Single changes to a minibinder against a bacterial lysozyme

The binder covered a helical patch on a bacterial lysozyme, where small, nonpolar and aromatic residues lay among a few polar side chains. It was 75 residues long and met this surface with its first two helices. All structures and outcomes described here were computed, and experiments might show different effects on binding.

Target sequence: MNTHRLAKQLLTDEGLKLKPYRCTAGKLTIGVGRNLEDRGITEDEAMLLLQNDIKRCWGQVVGALPWVLNAPEPVQEALVNMCFNLGLAGLLKFKNTLAHLEAGEYELAEMEMLDSAWAKQVGARANRLGAMVHGCAKQEG

Starting binder sequence: SEQERQARRAFRYLKAVVLQNKARARSLARNGGDPAEIARIIQKTKDALSDYAMYVEARGLSKDKLRELIDIHLN

Backbone model:
């Protein structure tokens, strides 16, 4: 079966829609005729979407905060997680947190993260991300 | 554009990191520094380059700047 030729035919016949729409049968549909209501997405497709969304957030975070390229991985993960949750604009409102993270002041960064309306709204998520950041603090030897 | 300005900032930042880490690793090597510390500095530079490569991919940027930084790191 020639899947490359068939894909071109289906793109022509079904179109490509990058936002949800209602097909003629009234079903929520996206992409190249994908019926979301009856078929949804597969786990592999969900993981591909997640990988693409992580890449997008990483591009946004590095673009705005280049110093994250030299930050500890738990700090990078916390920032991408927050960007995923809040969007880049929401993340950038954490000016004190970000200043402390850039300076390597991870205990103070955690304190500022937890002293926020966001932390009250998301609860356990904020506590976990704060603990990840705090764990990067140097132990007194 | 904004994306181009951000890309130049990220490149300048990482180039400074690569050069600083290279100089520090060389100084430790010359002065009989701890081999584990030298290895840690080299690995941290590799990790930063890998993270920059991911940024380049995420933004659809040319790999020319990444290759330049890798050449600096290796030479």
């Amino acid at each position: 079966m020639n899947t490359h030729r068939l894909a071109k035919q289906l793109l022509t016949d079904e179109g490509l829609k990058l936002k949800p729409y209602r097909c003629t049968a009234g079903k929520l549909t996206i992409g190249v005729g994908r019926n979301l209501e009856d078929r949804g997405i597969t786990e592999d497709e969900a993981m591909l979407l997640l990988q693409n969304d992580i890449k997008r957030c990483w591009g946004q975070v590095v673009g705005a905060l280049p110093w994250v390229l030299n930050a500890p991985e738990p700090v990078q993960e916390a920032l991408v997680n927050m960007c995923f949750n809040l969007g880049l604009a929401g993340l950038l409102k954490f000016k004190n947190t970000l200043a402390h993270l850039e300076a390597g002041e991870y205990e103070l960064a955690e304190m500022e993260m937890l002293d926020s309306a966001w932390a009250k709204q998301v609860g356990a998520r904020a506590n976990r991300l704060g603990a990840m950041v705090h764990g990067c603090a140097k132990q007194e030897g | 554009s904004e994306q181009e300005r951000q890309a130049r900032r990220a490149f300048r930042y990482l180039k400074a990191v690569v050069l600083q880490n290279k100089a520090r690793a060389r100084s430790l090597a010359r002065n009989g520094g701890d081999p584990a510390e030298i290895a840690r500095i080299i690995q941290k530079t590799k990790d930063a380059l890998s993270d920059y490569a991911m940024y380049v991919e995420a933004r659809g940027l040319s790999k020319d700047k990444l290759r330049e930084l890798i050449d600096i790191h290796l030479n």

In the starting model, the binder's first helix lay along target Gly63, Pro66, Trp67 and Asn70. Its second helix covered target Lys55, Trp58, Gly59, Val62 and Leu69 and reached Gln76. Each mutant carried one change to the binder and was compared with the working design, meaning the best design up to that point.

The first mutant was Gln6→Arg, in the first helix, where the glutamine rested against target Gly63. Predicted binding was much weaker, and the model could not place the binder with confidence. A longer, charged side chain may have been hard to accommodate so close to the target's backbone.

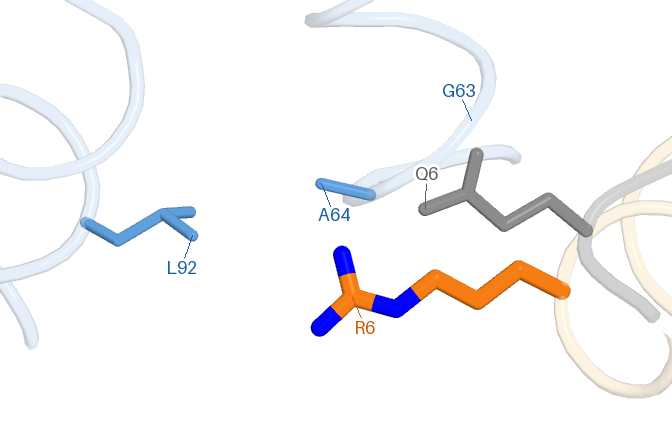
Gln6→Arg near target Gly63, Ala64 and Leu92, with the old side chain in gray, the new one in orange and target residues in blue. In every panel, a dashed line is a polar contact in that particular model; the description keeps to bonds found in a majority of the models.

Arg59→Ile replaced a second-helix residue that formed a hydrogen bond with the backbone of target Gly59. The modelled interface deteriorated sharply. Isoleucine only grazed that glycine, and binder Arg9 lost its packing against target Pro66. Glycine leaves the backbone accessible to a long hydrogen-bond donor, a role that a hydrocarbon side chain could not fill.

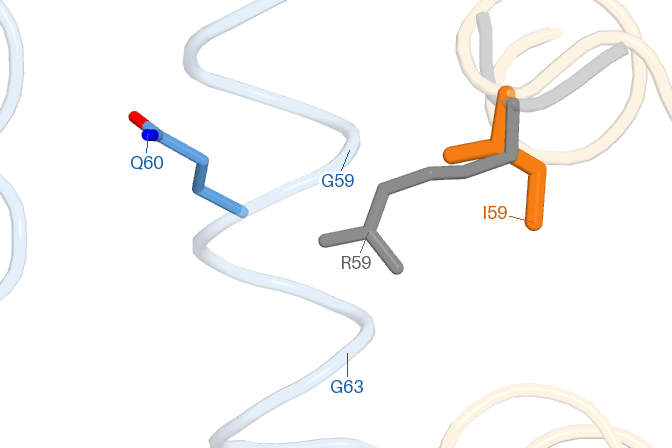
Arg59→Ile with target Gly59, Gln60 and Gly63.

Also in the second helix, Glu57→Gln altered the partner in a salt bridge with target Lys55. This mutant was far inferior by the score and had no reliable docked position. Glutamine has nearly the shape of glutamate, so the missing negative charge was the likely cause.

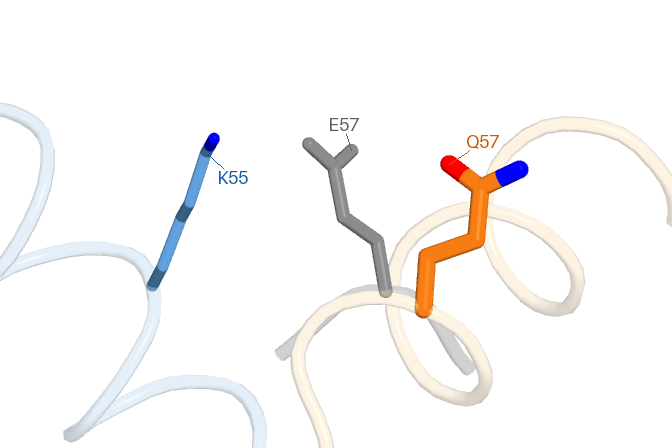
Glu57→Gln, laid onto the working design's pose, with target Lys55.

Lys44→Glu reversed the charge of a second-helix residue that just brushed target Asn70. The change was predicted to weaken binding greatly, and the binder's placement became uncertain. So faint a contact did not explain the loss, although a shift in local electrostatics might have contributed.

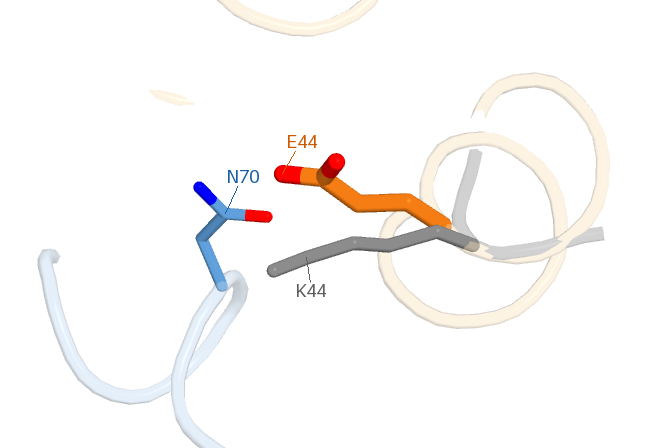
Lys44→Glu, superimposed on the working design's pose, with target Asn70.

One turn further along, Ala48→Leu enlarged a residue that made marginal contact with target Leu69. Predicted binding was essentially unchanged, and the alanine was retained. The leucine packed against target Asn70. There was apparently room for it, but a nonpolar group may have gained little from a polar amide.

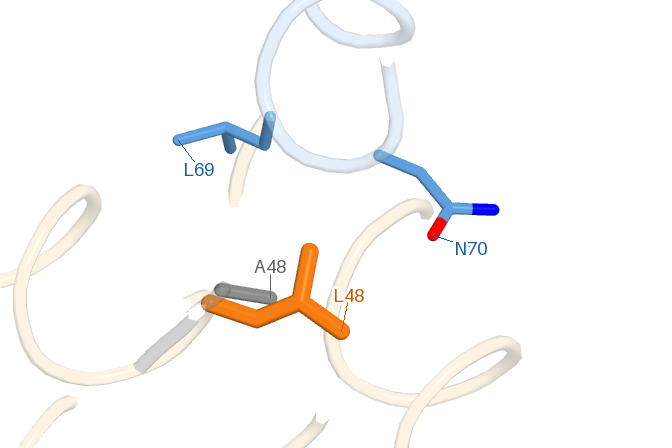
Ala48→Leu with target Leu69 and Asn70.

Asp51→Glu lengthened a second-helix residue that packed on target Trp58, made a backbone hydrogen bond to it, and also hydrogen-bonded to target Gln76. The mutant was predicted to bind much more weakly, with no dependable pose. Because the charge was the same, the extra methylene probably crowded the site or carried the carboxylate past its partner.

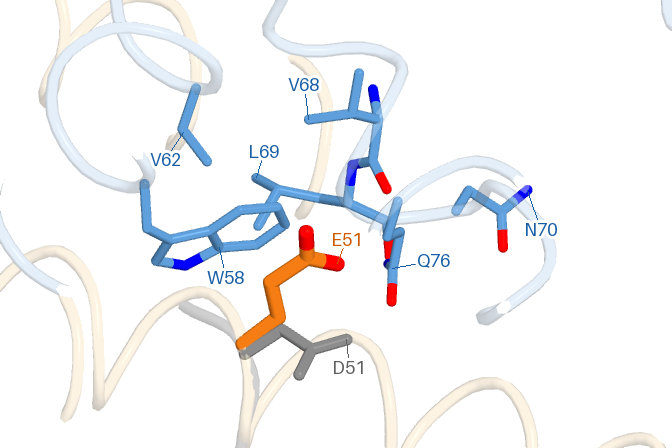
Asp51→Glu, laid onto the working design's pose, with target residues including Trp58, Leu69 and Gln76.

In the first helix, Arg9→Leu replaced a side chain that lay against target Pro66. The modelled interface deteriorated severely, to the point that no arrangement of the complex was trustworthy. Although leucine might seem a natural neighbor for proline, its branched end may have fitted poorly where the slender arginine chain had passed.

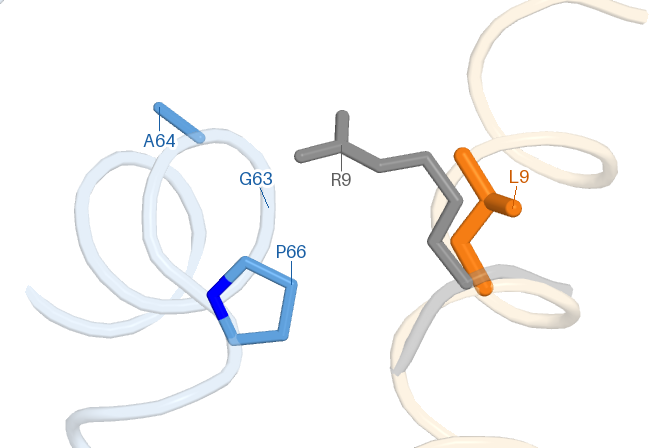
Arg9→Leu, superimposed on the working design's pose, with target Gly63, Ala64 and Pro66.

Glu57→Ile put a nonpolar residue in place of the glutamate paired with target Lys55. Predicted binding was far weaker, and the model again failed to settle on a pose. Polar and nonpolar neutral replacements had now fared alike, which pointed to the charge pair as the useful feature.

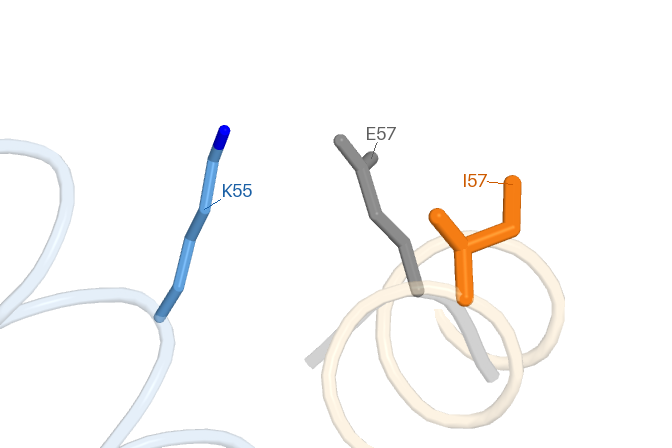
Glu57→Ile with target Lys55.

Arg9→Ala removed most of the side chain that packed on target Pro66. By the score, this mutant was about level with the working design, and it was not adopted. Alanine scarcely reached the proline. The arginine's packing thus appeared dispensable in this background, suggesting that the trouble with leucine had come from what it added.

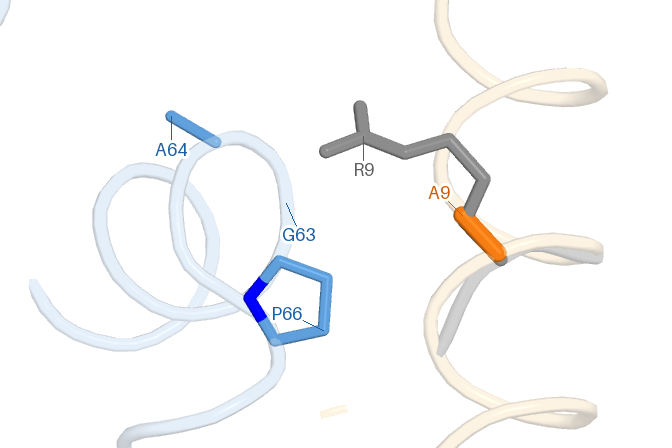
Arg9→Ala with target Gly63, Ala64 and Pro66.

Tyr13→Ser removed a first-helix aromatic ring that spanned target Pro66, Trp67 and Asn70. A large weakening of binding was predicted, and the binder had no well-defined position. Flat rings pack well against proline and tryptophan, and serine was presumably too small to cover that surface.

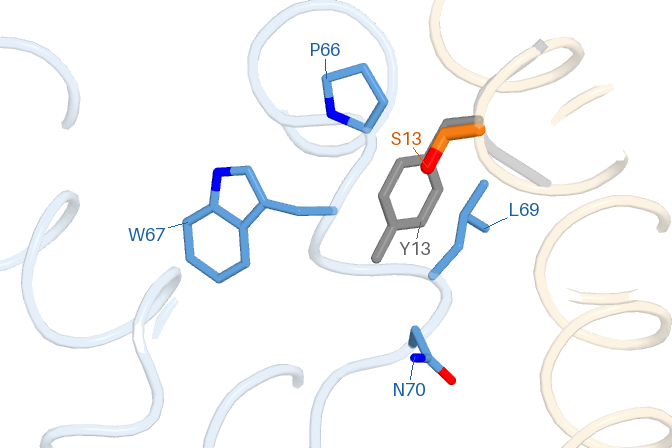
Tyr13→Ser, laid onto the working design's pose, with target Pro66, Trp67, Leu69 and Asn70.

Ala10→Val enlarged a first-helix residue that lightly touched target Val62, Pro66 and Leu69. The modelled interface improved, and this mutant became the working design. Valine packed against target Val62 and Pro66, while binder Leu14 came to rest on target Leu69. The added methyl groups probably filled a hydrophobic gap and helped the helix sit more closely.

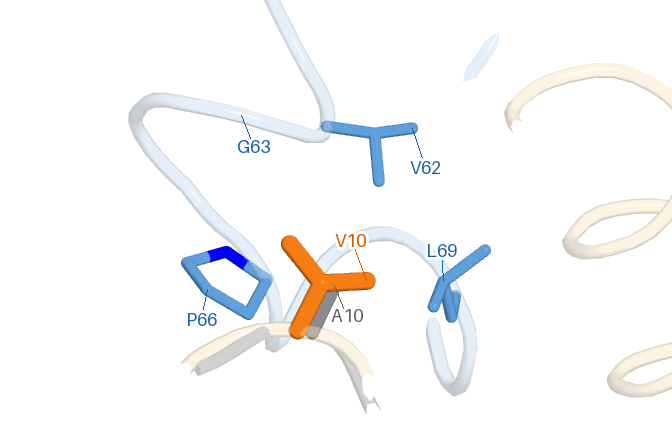
Ala10→Val with target Val62, Gly63, Pro66 and Leu69.

With Val10 in place, Val17→Lys changed a residue further along the first helix that packed on target Asn70. Predicted binding became much weaker. Lysine still lay against the asparagine, so the contacts offered no clear explanation. Partial burial of a flexible, charged side chain was one possible cost.

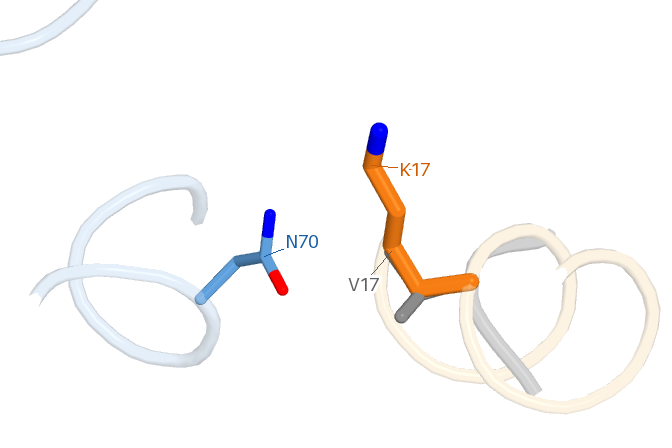
Val17→Lys with target Asn70.

Asp51→Ser shortened and neutralized the residue that engaged target Trp58 and Gln76. This mutant was predicted to bind more tightly and was carried forward, so the working design now held Ala10→Val/Asp51→Ser. Serine kept the packing and backbone hydrogen bond at Trp58 and the hydrogen bond to Gln76, and it also packed on target Leu69. A small hydroxyl likely suited these nonpolar surroundings better than a carboxylate, which is costly to strip of water. A preference for small size also agreed with the glutamate result.

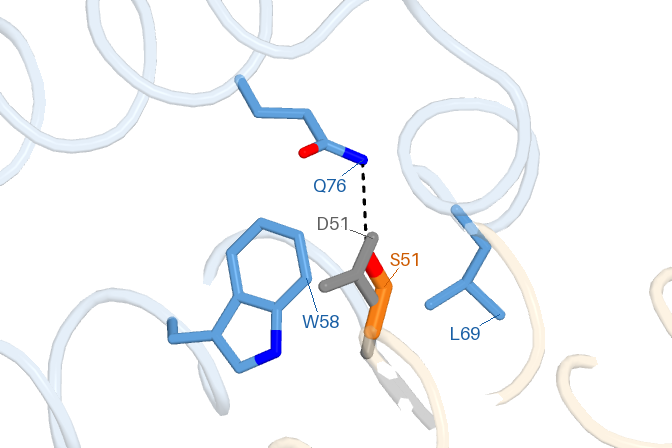
Asp51→Ser with target Trp58, Leu69 and Gln76.

Lys44→Arg exchanged one basic residue for another at the glancing contact with target Asn70. Predicted binding stayed about the same, and lysine was kept. Arginine likewise only skimmed the asparagine. Elsewhere, binder Arg9 lost a hydrogen bond to the backbone of target Gly63 that had formed in the working design. Together with the glutamate mutant, this suggested that charge mattered more than exact shape at binder position 44.

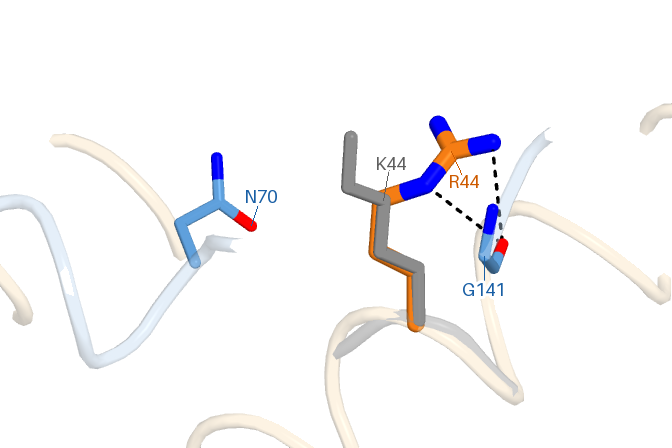
Lys44→Arg with target Asn70 and Gly141.

Tyr13→His placed a smaller ring at the site that contacted target Pro66, Trp67 and Asn70. The mutant was markedly inferior by the score. Histidine still packed on the proline and tryptophan but no longer on the asparagine. As with serine, the likely shortcoming was incomplete coverage of the surface that tyrosine had spanned.

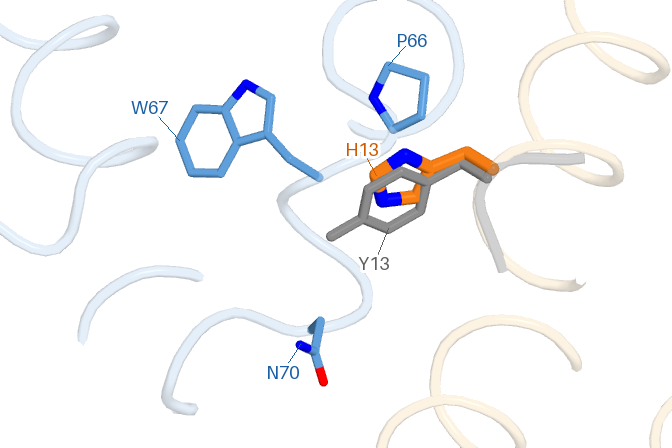
Tyr13→His with target Pro66, Trp67 and Asn70.

Tyr52→Phe removed the hydroxyl from a second-helix ring that packed on target Leu69. The change was predicted to weaken binding substantially. Phenylalanine kept the leucine contact, and binder Lys44 now packed on target Asn70. However, binder Tyr13 lost its packing on that asparagine, and binder Arg9 lost its hydrogen bond to target Gly63. The hydroxyl had no evident hydrogen-bond partner on the target, so it may have acted indirectly by helping to position the first helix.

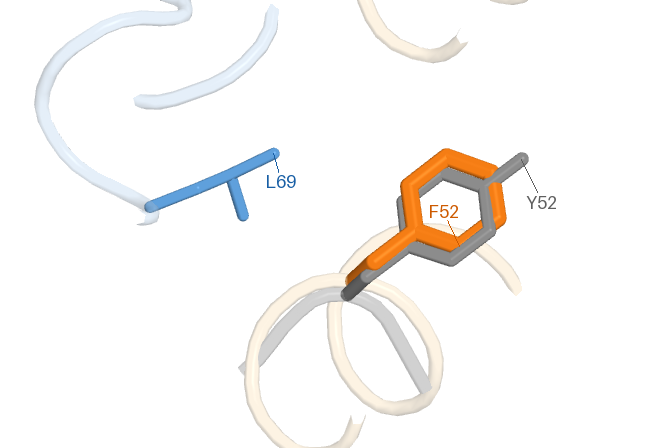
Tyr52→Phe with target Leu69.

Ser51→Pro replaced the serine that contacted target Trp58, Leu69 and Gln76. The modelled interface deteriorated. Proline preserved the packing and backbone hydrogen bond at Trp58 but lost the Leu69 contact and the hydrogen bond to Gln76. Its ring has no polar group to offer the glutamine and may also have strained the helix, so small size alone seemed insufficient.

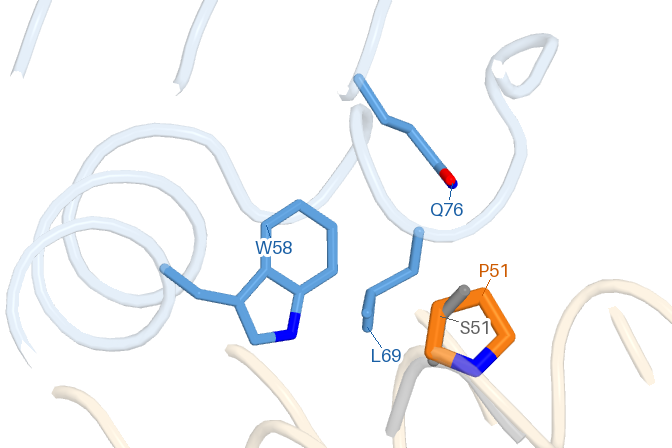
Ser51→Pro with target Trp58, Leu69 and Gln76.

Arg59→Gln substituted a shorter, neutral polar residue for the arginine that packed on target Gly59 and hydrogen-bonded to its backbone. Predicted binding was considerably weaker. Glutamine hardly reached the glycine. Binder Gln6 and Leu14 also lost their packing on target Gly63 and Leu69, respectively, and binder Ser51 lost its hydrogen bond to target Gln76. As with isoleucine, the effects spread beyond the changed site, suggesting that arginine's long reach helped to hold the whole binder in register.

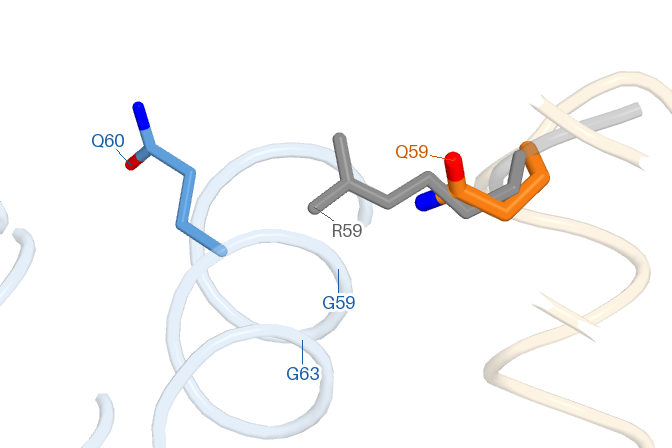
Arg59→Gln with target Gly59, Gln60 and Gly63.

The best design overall was Ala10→Val/Asp51→Ser. It was far superior to the starting design by the score, and its interface was modelled with confidence.

Final binder sequence: SEQERQARRVFRYLKAVVLQNKARARSLARNGGDPAEIARIIQKTKDALSSYAMYVEARGLSKDKLRELIDIHLN

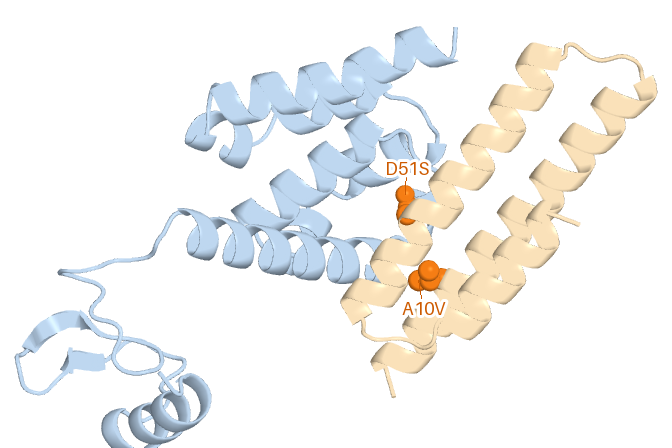
The final complex, with the target in pale blue, the binder in pale orange and the side chains that differ from the start as orange spheres.

Taken together, the predictions favored a binder that fitted closely over the nonpolar surface formed by target Trp58, Val62, Pro66 and Leu69. On the binder, this meant a compact hydrophobic residue such as valine at position 10 and a small, neutral hydrogen-bonding residue such as serine at position 51, within reach of target Gln76. Tyrosine was preferred at binder position 13, across target Pro66, Trp67 and Asn70, and at position 52, against target Leu69. The polar anchors favored were a negative charge at binder position 57 for target Lys55 and an arginine at position 59 for the backbone of target Gly59. Binder Leu14, Met54, Tyr55 and Ala58 added packing but were never varied.

The binder tolerated alanine at position 9, arginine at 44 and leucine at 48, without predicted gain. The predictions argued against a positive charge at binder positions 6 and 17, leucine at 9, a negative charge at 44, and acidic residues or proline at 51. They also disfavored smaller rings or side chains at 13, removal of the hydroxyl at 52, and neutral replacements for either charged anchor.